Student: A tryptophan on a helix of CowN, the N(2)-fixation sustaining protein from Alphaproteobacteria, lies at the center of the site this antibody is modelled to bind. These are the sequences we start from, with residues counted straight along each chain.
Target, CowN: MNDQTPDRYVTFMGIACDTNADRLCEMLAARMAGNDSRWVAYFEKKLAENAQMGHDRLRFIGAQVNALMSFFEEEDDEAALALLWHIEHHCL
Starting antibody, heavy and light variable domains: VH: QVQLKESGPGLVAPSQSLSITCTVSGLSSKFVKDNWVRQPPGKGLEWLGMIIPEGVTSYNSTLKSRLSISKDNSKSQIFLKMNSLQTIDDARYYCVRQTYFKERRMYWGQGTLVTVSA VL: QAVVTQESALTTSPGETVTLTCRSSTGAIDIGHSINWVQEKPDHLFTGLIGATDKRVPGVPARFSGSLIGDKAALTITGAQTEDEAIYFCALEERVHLVFGGGTKLTVL

The predicted pose of the binder on its target:
Amino acid sequence: MNDQTPDRYVTFMGIACDTNADRLCEMLAARMAGNDSRWVAYFEKKLAENAQMGHDRLRFIGAQVNALMSFFEEEDDEAALALLWHIEHHCL
Amino acid sequence: QVQLKESGPGLVAPSQSLSITCTVSGLSSKFVKDNWVRQPPGKGLEWLGMIIPEGVTSYNSTLKSRLSISKDNSKSQIFLKMNSLQTIDDARYYCVRQTYFKERRMYWGQGTLVTVSA
Amino acid sequence: QAVVTQESALTTSPGETVTLTCRSSTGAIDIGHSINWVQEKPDHLFTGLIGATDKRVPGVPARFSGSLIGDKAALTITGAQTEDEAIYFCALEERVHLVFGGGTKLTVL
């Protein structure tokens, strides 16, 4: 991590955060599938809005931390909550 | 039995630094945000900043240049340092632990009164 | 940066239902936001009542509830009691920051 090639290290760390964001969004989609929760319509709307603005998944997560936390807690998804904690405090 | 206890100097001379220690017992230290909050006499609450177990901090932007928050996980202690105190900094200072899960619960300390003597 | 606004004072009577509100200057508070409600009683005793907008902290009396009403967050006390006389703060969670409202002094007469 002490390589003095800043773009490569910034790009590597950004790739790790992007990979984590992709995983969290996959976990979100899995929990939404076949789910009657009030959160499904909410997240479908917010994902569409984020895509229409051209924002990436980290931007989506940053805007939706509280909603994601509430949803994953209601779904009792501890793995998603731990990943969300990591993204919030190390990528945002 | 959850307890947060602040320990501070009581009186601070103008232009000097404030140091307050918060000691936490009876709580898990995982997935928590430890906040410092103050309440000036007869006024509302002002958020000062926070620290997480991993050491990441965030500060109130208007006070950032004067604040430093740190911790010692082995002693379950969180520290607030504030520089260049003036009488406007008179307040009761609280540490507040907020859980990430479990209803995003806030646990409050009793607060410690700090007076900047003229 | 958000300014959070609450009623400065409200008066109610034992047995009445009273609702305190919390408004953000940045726009409507919706289910994507997170509001905490905190009670301050004499001798600087702060107690968290509601987290994540509508989640009652265990041990908090069932008469306290959190909700969204229109564009605001609300704390409702159904059947207020004399010991509910206190100052109530809402806190808006903006990522890692907390933004407190000015507090509502509730008088129960």
């Amino acid at each position: 991590m002490n390589d003095q090639t800043p773009d490569r290290y910034v790009t590597f760390m950004g790739i790790a955060c992007d990979t984590n964001a992709d995983r969290l969004c996959e976990m979100l989609a899995a929990r939404m599938a076949g789910n009657d929760s009030r959160w499904v319509a909410y997240f479908e709307k917010k994902l569409a809005e984020n895509a229409q603005m051209g924002h990436d998944r980290l931007r989506f997560i940053g805007a939706q931390v509280n909603a994601l936390m509430s949803f994953f807690e209601e779904e009792d998804d501890e793995a998603a909550l731990a990943l969300l904690w990591h993204i919030e405090h190390h990528c945002l | 039995q959850v307890q947060l206890k602040e320990s501070g100097p009581g009186l601070v001379a103008p232009s000097q630094s404030l140091s307050i220690t918060c000691t936490v017992s009876g709580l898990s230290s995982k997935f928590v945000k430890d906040n410092w909050v103050r309440q000036p006499p007869g006024k509302g609450l002002e958020w000062l900043g926070m620290i997480i177990p991993e050491g990441v901090t965030s500060y109130n932007s208007t006070l950032k240049s004067r604040l430093s928050i740190s911790k010692d996980n082995s002693k379950s202690q969180i520290f607030l340092k504030m520089n260049s105190l003036q009488t406007i900094d008179d307040a009761r200072y609280y540490c507040v632990r907020q859980t990430y899960f479990k209803e995003r619960r806030m646990y409050w300390g009793q607060g410690t009164l700090v007076t900047v003597s003229a | 940066q958000a300014v959070v606004t609450q009623e400065s004072a409200l008066t109610t009577s034992p047995g009445e239902t009273v609702t305190l509100t919390c408004r953000s200057s940045t726009g409507a508070i919706d289910i994507g936001h997170s509001i905490n409600w905190v009670q301050e009683k004499p001798d600087h005793l702060f107690t968290g009542l509601i987290g994540a907008t509508d989640k009652r902290v265990p041990g908090v009396p069932a008469r306290f509830s959190g909700s969204l009403i229109g564009d605001k967050a609300a704390l409702t006390i159904t059947g207020a009691q004399t010991e509910d006389e206190a100052i109530y703060f809402c806190a808006l969670e903006e990522r890692v920051h907390l933004v407190f409202g000015g507090g509502t002094k509730l008088t129960v007469l």
What surrounds that tryptophan?

Tutor: It is Trp85, a broad aromatic surface with a polar edge. Nearby on CowN are greasy residues, Met69, Leu81, Ala82 and Leu84, but also acidic Glu73, Glu78 and Glu88, and the histidines His89 and His90. In the starting model, heavy Phe31, Lys33, Ile52, Glu54 and Tyr100 all meet Trp85, while the light chain sits mostly around Trp39, Tyr42 and Asn66. Every structure and every effect we discuss is a computed prediction, and any of them may be mistaken.

Student: Begin with heavy Lys33 in CDR-H1. What does the mutation lysine 33 to glutamate do?

Tutor: It is favored by the calculation, so this mutant becomes the parent sequence. Lys33 packs against CowN's Trp85 and forms a salt bridge with Glu88. Glu33 gives up that salt bridge and even places a like charge near Glu88, but it packs on both Trp85 and His89 and hydrogen-bonds to His89. Heavy Pro53 also comes to rest on Trp85, and heavy Tyr100 on His89. A plausible reading is that the new contacts with the histidine and tryptophan outweigh the lost charge pair.

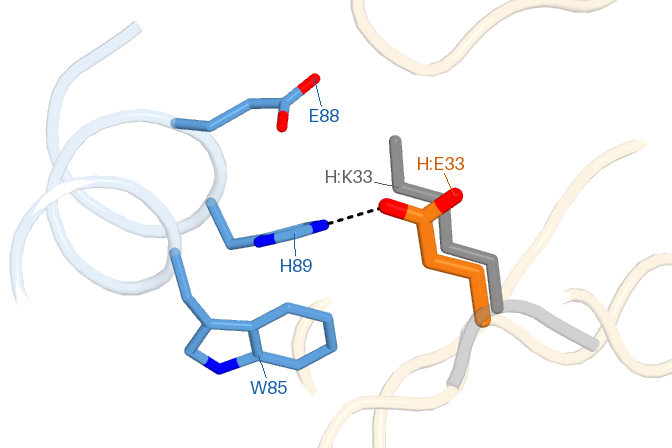
Heavy lysine 33 to glutamate, with the old side chain in gray, the new one in orange and CowN's Trp85, Glu88 and His89 in blue. Here and below, any dashes link polar atoms that lie close in one sampled model; the text follows the consensus of the predictions, so the two can differ.

Student: Next, heavy Tyr100 in CDR-H3. How does tyrosine 100 to tryptophan fare?

Tutor: The calculation neither favors nor disfavors it, and the parent sequence stays. Tyr100 packs on Met69, Leu84, Trp85 and His89 of CowN and hydrogen-bonds to Glu88. Trp100 keeps all that packing, adds Leu81 and Glu88, and hydrogen-bonds to the backbone of Leu81, but the tyrosine's bond to Glu88 is gone. Light Arg95 now forms a salt bridge with Glu88 instead. The larger aromatic surface perhaps only makes up for the lost bond.

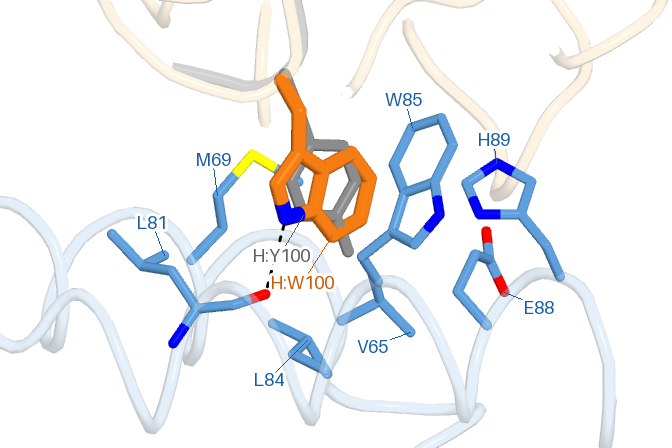
Heavy tyrosine 100 to tryptophan, beside CowN's Val65, Met69, Leu81, Leu84, Trp85, Glu88 and His89.

Student: In CDR-H1 there is also heavy Phe31. What about phenylalanine 31 to tyrosine?

Tutor: No real change is predicted, so the parent sequence holds. Both side chains pack on CowN's Ala82 and Trp85. The added hydroxyl finds no hydrogen-bonding partner on the target, which may be why it brings no benefit.

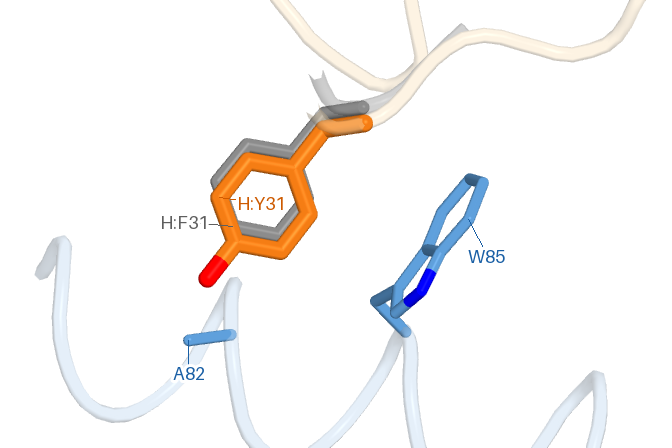
Heavy phenylalanine 31 to tyrosine, beside CowN's Ala82 and Trp85.

Student: Heavy Phe101 follows Tyr100 in CDR-H3. Does phenylalanine 101 to serine matter?

Tutor: Hardly at all by the calculation, and the parent sequence is kept. Phe101 packs on Glu73 and Leu81 of CowN, whereas the small, polar Ser101 only grazes Met69 and Glu73. A clear loss of contact therefore comes with no predicted penalty. The contacts do not explain that, though this phenylalanine may be contributing little.

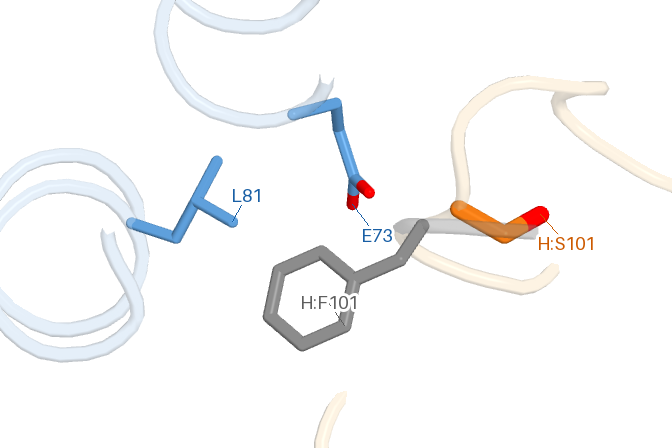
Heavy phenylalanine 101 to serine, beside CowN's Glu73 and Leu81.

Student: Back to heavy Glu33, now in the parent. What if glutamate 33 becomes tryptophan?

Tutor: That mutant comes out level with the parent sequence, which remains in place. Trp33 still packs on CowN's Trp85 and His89, still hydrogen-bonds to His89, and reaches Met69 as well; the like charge near Glu88 disappears. Around it, however, Pro53 leaves Trp85, and Tyr100 loses its packing on Leu84 and its bond to Glu88, while gaining contact with Leu81 and hydrogen bonds to the backbones of Leu81 and Trp85. These gains and losses may simply cancel.

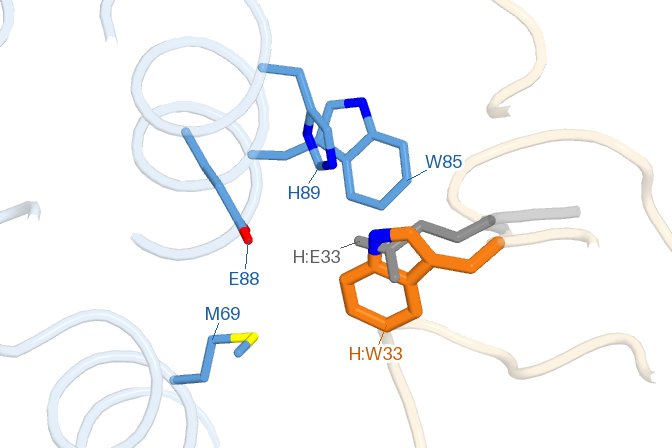
Heavy glutamate 33 to tryptophan, beside CowN's Met69, Trp85, Glu88 and His89.

Student: In CDR-H2, how about heavy glutamate 54 to threonine?

Tutor: This one is disfavored by the calculation, and the parent sequence stands. Glu54 hydrogen-bonds to CowN's Trp85 and packs on His90. Thr54 makes no bond to the tryptophan and has only a slight touch on His90. Threonine is shorter and uncharged, so it probably cannot replace what the glutamate does here.

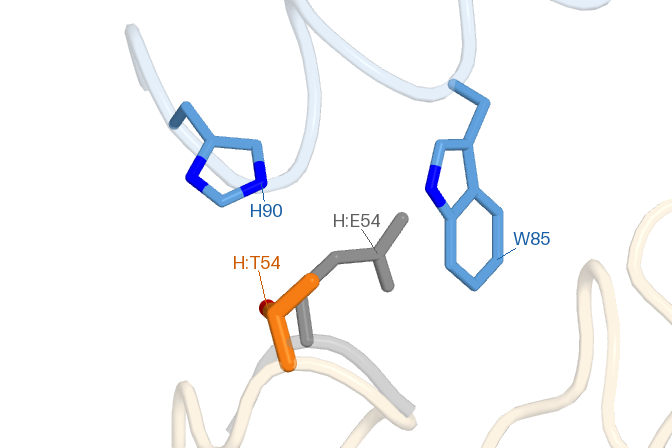
Heavy glutamate 54 to threonine, beside CowN's Trp85 and His90.

Student: Over to the light chain, CDR-L1. What does serine 34 to glycine do?

Tutor: Very little: the prediction is about even, and the parent sequence is unchanged. Light Ser34 packs on CowN's Asn66, and Gly34, with no side chain, scarcely reaches it. Elsewhere light Asp30 picks up a salt bridge with the target's Lys46, which may offset the small loss.

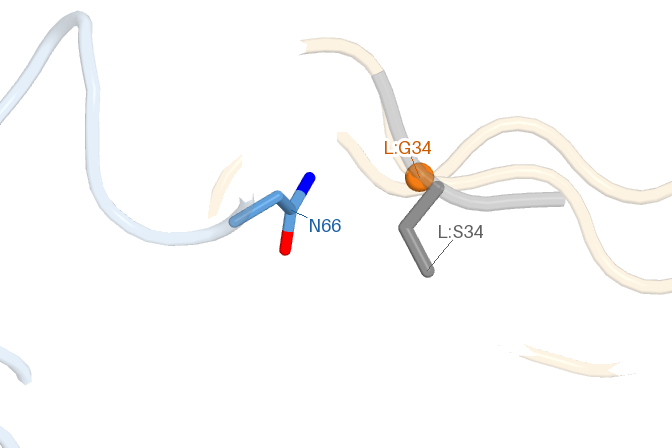
Light serine 34 to glycine, beside CowN's Asn66.

Student: Heavy Glu103 is in CDR-H3, close to CowN's acidic residues. What happens with glutamate 103 to proline?

Tutor: The calculation favors it, and this mutant becomes the new parent sequence, carrying Glu33 and Pro103 together. Residue 103 itself has only a faint touch on CowN's Glu73, before and after. The difference appears in its neighbors: heavy Phe101 and Lys102 now pack on Glu78, and Lys102 forms a salt bridge with it. In exchange, Glu54 loses its hydrogen bond to Trp85 and Tyr100 its packing on His89. Since proline restricts the backbone, it may favor a loop shape that lets those neighbors reach Glu78.

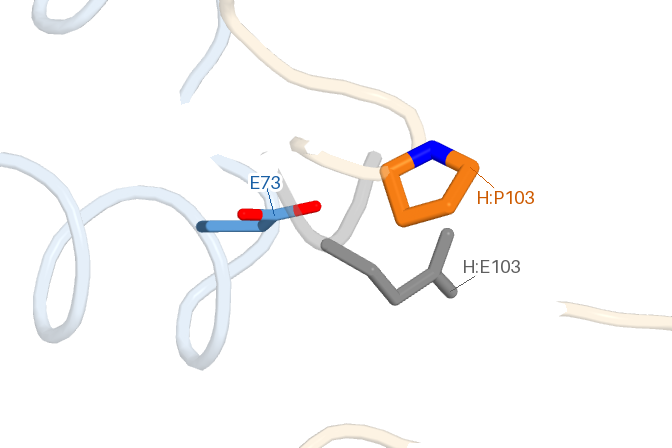
Heavy glutamate 103 to proline near CowN's Glu73, with the old binder laid onto the new pose.

Student: From that new parent, try CDR-H2 again. What about heavy isoleucine 52 to serine?

Tutor: It is disfavored, so the parent sequence carries on. Ile52 packs on CowN's Trp85 and His89; Ser52 loses the tryptophan and merely skims the histidine. A small polar side chain likely offers too little greasy surface for this aromatic patch.

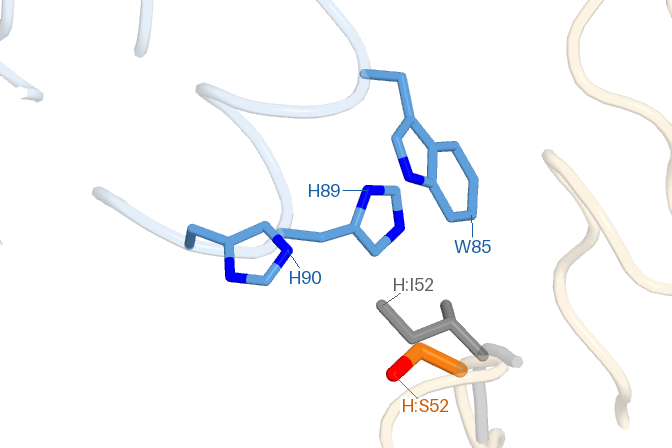
Heavy isoleucine 52 to serine, beside CowN's Trp85, His89 and His90.

Student: Light Asp54 is in CDR-L2. Does aspartate 54 to glutamate change anything?

Tutor: Not noticeably in the calculation, and the parent sequence is retained. Either acid forms a salt bridge with CowN's Arg38, as expected when the charge is preserved. Next door, light Lys55 loses its packing and salt bridge with Glu74, but also its unfavorable closeness to Arg38, so the changes around it point both ways.

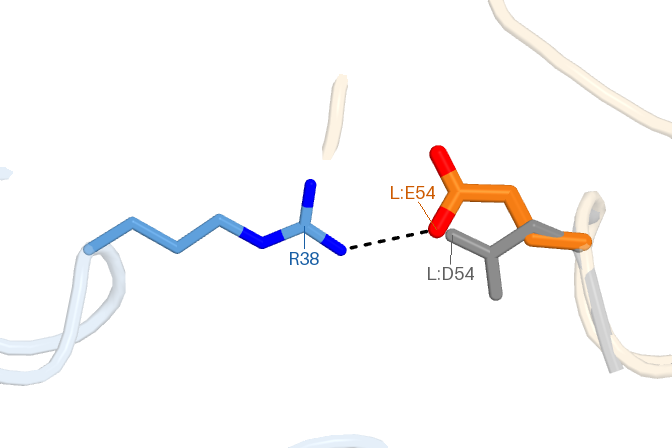
Light aspartate 54 to glutamate, beside CowN's Arg38.

Student: Tyrosine 100 on the heavy chain deserves another look. What if it becomes phenylalanine?

Tutor: That mutation is disfavored by the calculation, and the parent sequence remains. Phe100 keeps the packing on CowN's Met69, Leu84 and Trp85 and even adds His89, but it has no hydroxyl and loses the hydrogen bond to Glu88. Light Lys55 also lets go of Glu74. The missing bond is the likeliest reason; Trp100 loses it too, but brings a larger surface and a hydrogen bond of its own.

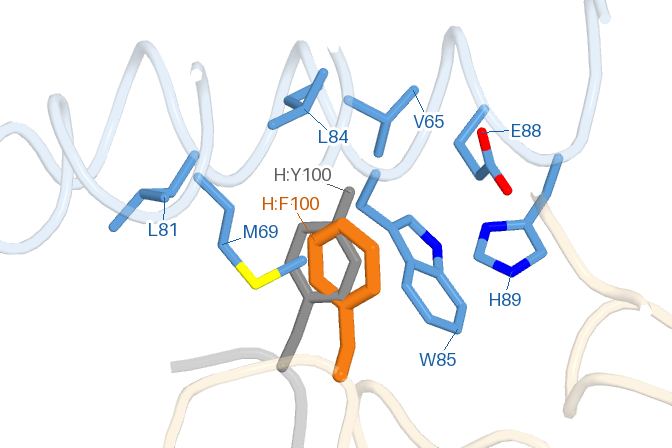
Heavy tyrosine 100 to phenylalanine, beside CowN's Val65, Met69, Leu81, Leu84, Trp85, Glu88 and His89.

Student: And tyrosine 100 to glutamine, which is polar but not aromatic?

Tutor: Strongly disfavored, and the parent sequence is kept. Gln100 packs on CowN's Trp85 alone, giving up Met69, Leu84 and the hydrogen bond to Glu88, while Phe101 drops its contact with Glu78. Losing the aromatic ring probably costs most of the packing in this greasy part of the site.

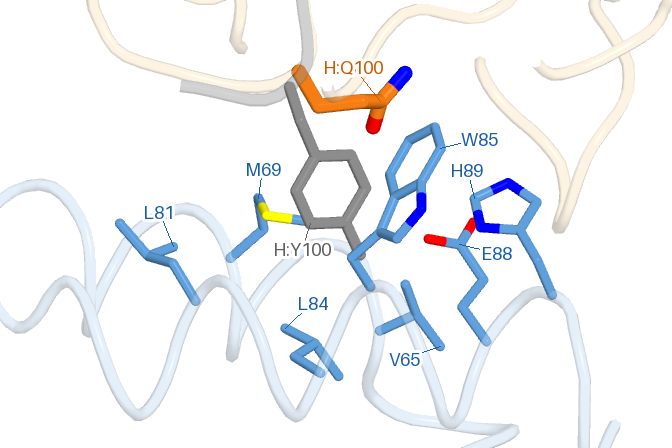
Heavy tyrosine 100 to glutamine, beside CowN's Val65, Met69, Leu81, Leu84, Trp85, Glu88 and His89.

Student: Could another uncharged residue serve at heavy 103? Take proline 103 to leucine.

Tutor: The calculation disfavors it, leaving the parent sequence as it is. Leu103 has the same faint touch on CowN's Glu73 as Pro103, yet Phe101 and Lys102 lose their contacts with Glu78, including the salt bridge. This fits the idea that proline acts through the loop's shape, and removing the negative charge does not seem to be enough.

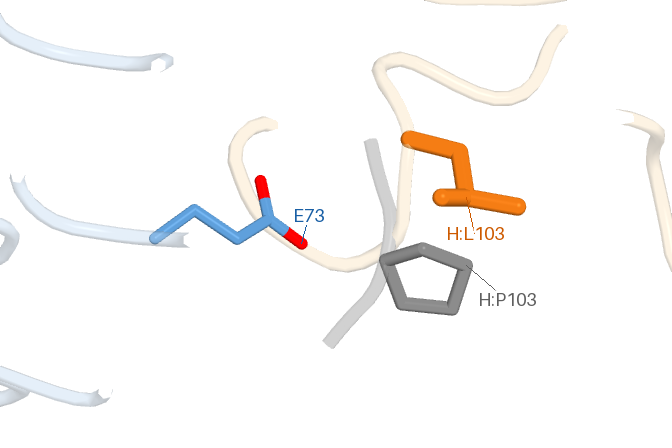
Heavy proline 103 to leucine, beside CowN's Glu73.

Student: In CDR-L3, what does light valine 96 to isoleucine do?

Tutor: It leaves the prediction about where it was, and the parent sequence stays. Val96 packs on CowN's Glu88, while the slightly larger Ile96 keeps no lasting contact with the target. That contact may count for little, as a greasy side chain gains little from an acidic one.

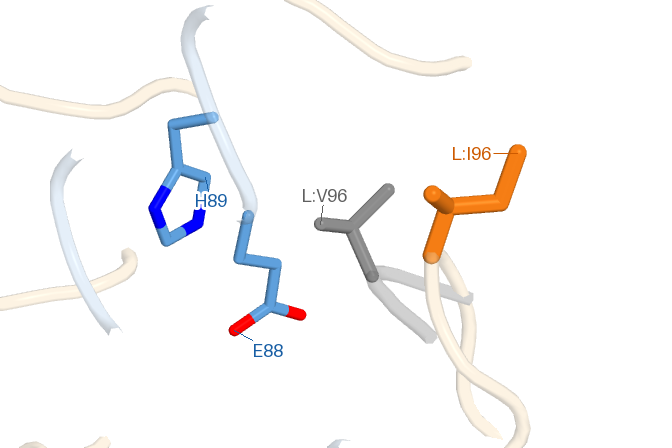
Light valine 96 to isoleucine, beside CowN's Glu88 and His89.

Student: Heavy Phe31 tolerates a hydroxyl. How does phenylalanine 31 to glycine turn out?

Tutor: It is strongly disfavored by the calculation, so the parent sequence is not replaced. Phe31 packs on CowN's Ala82 and Trp85; Gly31 loses the alanine and has just a trace of contact with the tryptophan. Light Ile31 gains packing on Arg38 and light Arg95 on Glu88, but this evidently does not compensate. The absent aromatic ring is the likely cause.

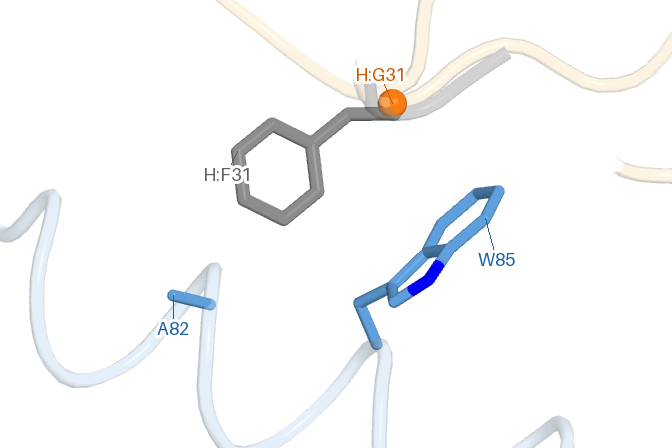
Heavy phenylalanine 31 to glycine, beside CowN's Ala82 and Trp85.

Student: What about that light Ile31, in CDR-L1, mutated from isoleucine to valine?

Tutor: The calculation sees no meaningful difference, and the parent sequence is kept. Both side chains pack on CowN's Trp39 and Tyr42, and valine is only a little smaller. The backbone of light Glu93 loses its hydrogen bond to Asn66, with no visible cost in the prediction.

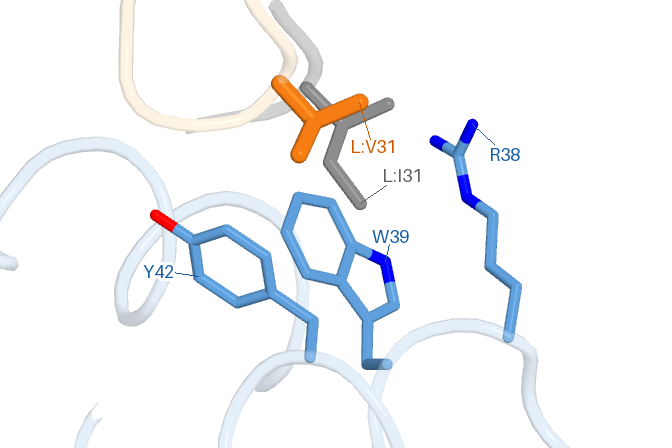
Light isoleucine 31 to valine, beside CowN's Arg38, Trp39 and Tyr42.

Student: Which sequence is the overall best, then?

Tutor: The parent sequence with two heavy-chain mutations, lysine 33 to glutamate and glutamate 103 to proline. Together they are strongly favored by the calculation over the starting antibody.
Best antibody, heavy and light variable domains: VH: QVQLKESGPGLVAPSQSLSITCTVSGLSSKFVEDNWVRQPPGKGLEWLGMIIPEGVTSYNSTLKSRLSISKDNSKSQIFLKMNSLQTIDDARYYCVRQTYFKPRRMYWGQGTLVTVSA VL: QAVVTQESALTTSPGETVTLTCRSSTGAIDIGHSINWVQEKPDHLFTGLIGATDKRVPGVPARFSGSLIGDKAALTITGAQTEDEAIYFCALEERVHLVFGGGTKLTVL

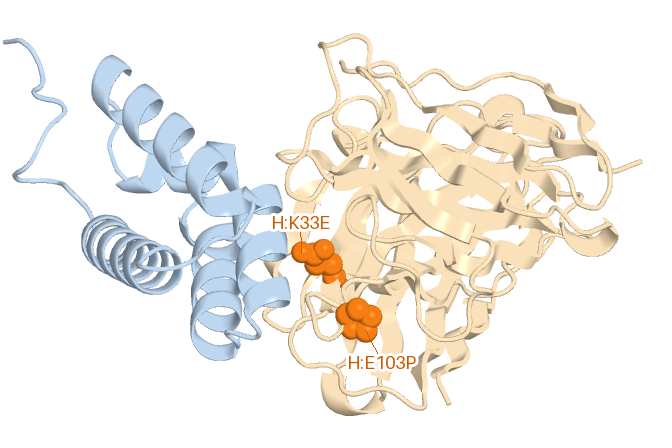
The whole complex, with CowN in pale blue, the antibody in pale orange and the side chains that differ from the start as orange spheres.

Student: What does this target want from a binder?

Tutor: The predictions favor a heavy chain that surrounds Trp85 with well-matched side chains. Position 31 wants an aromatic ring, phenylalanine or tyrosine alike, and glycine should be avoided. Position 52 wants a greasy residue such as isoleucine rather than serine. Position 100 wants a large aromatic that can also hydrogen-bond: tyrosine and tryptophan come out level, phenylalanine is worse and glutamine much worse.

At position 33, glutamate is preferred to lysine, and tryptophan does equally well, so packing on Trp85 and His89 with a bond to His89 seems to matter more than pairing with Glu88. At position 54, glutamate is preferred to threonine, though that comparison predates Pro103, after which the bond to Trp85 is no longer seen. At position 103, proline is preferred to both glutamate and leucine, apparently because it helps Lys102 reach Glu78.

Heavy 101 and light 31, 34, 54 and 96 look tolerant of the mutations tried, although serine at 101 was tested only before Pro103 arrived. Above all, the predictions advise against small or non-aromatic replacements where the heavy chain's rings cover Trp85.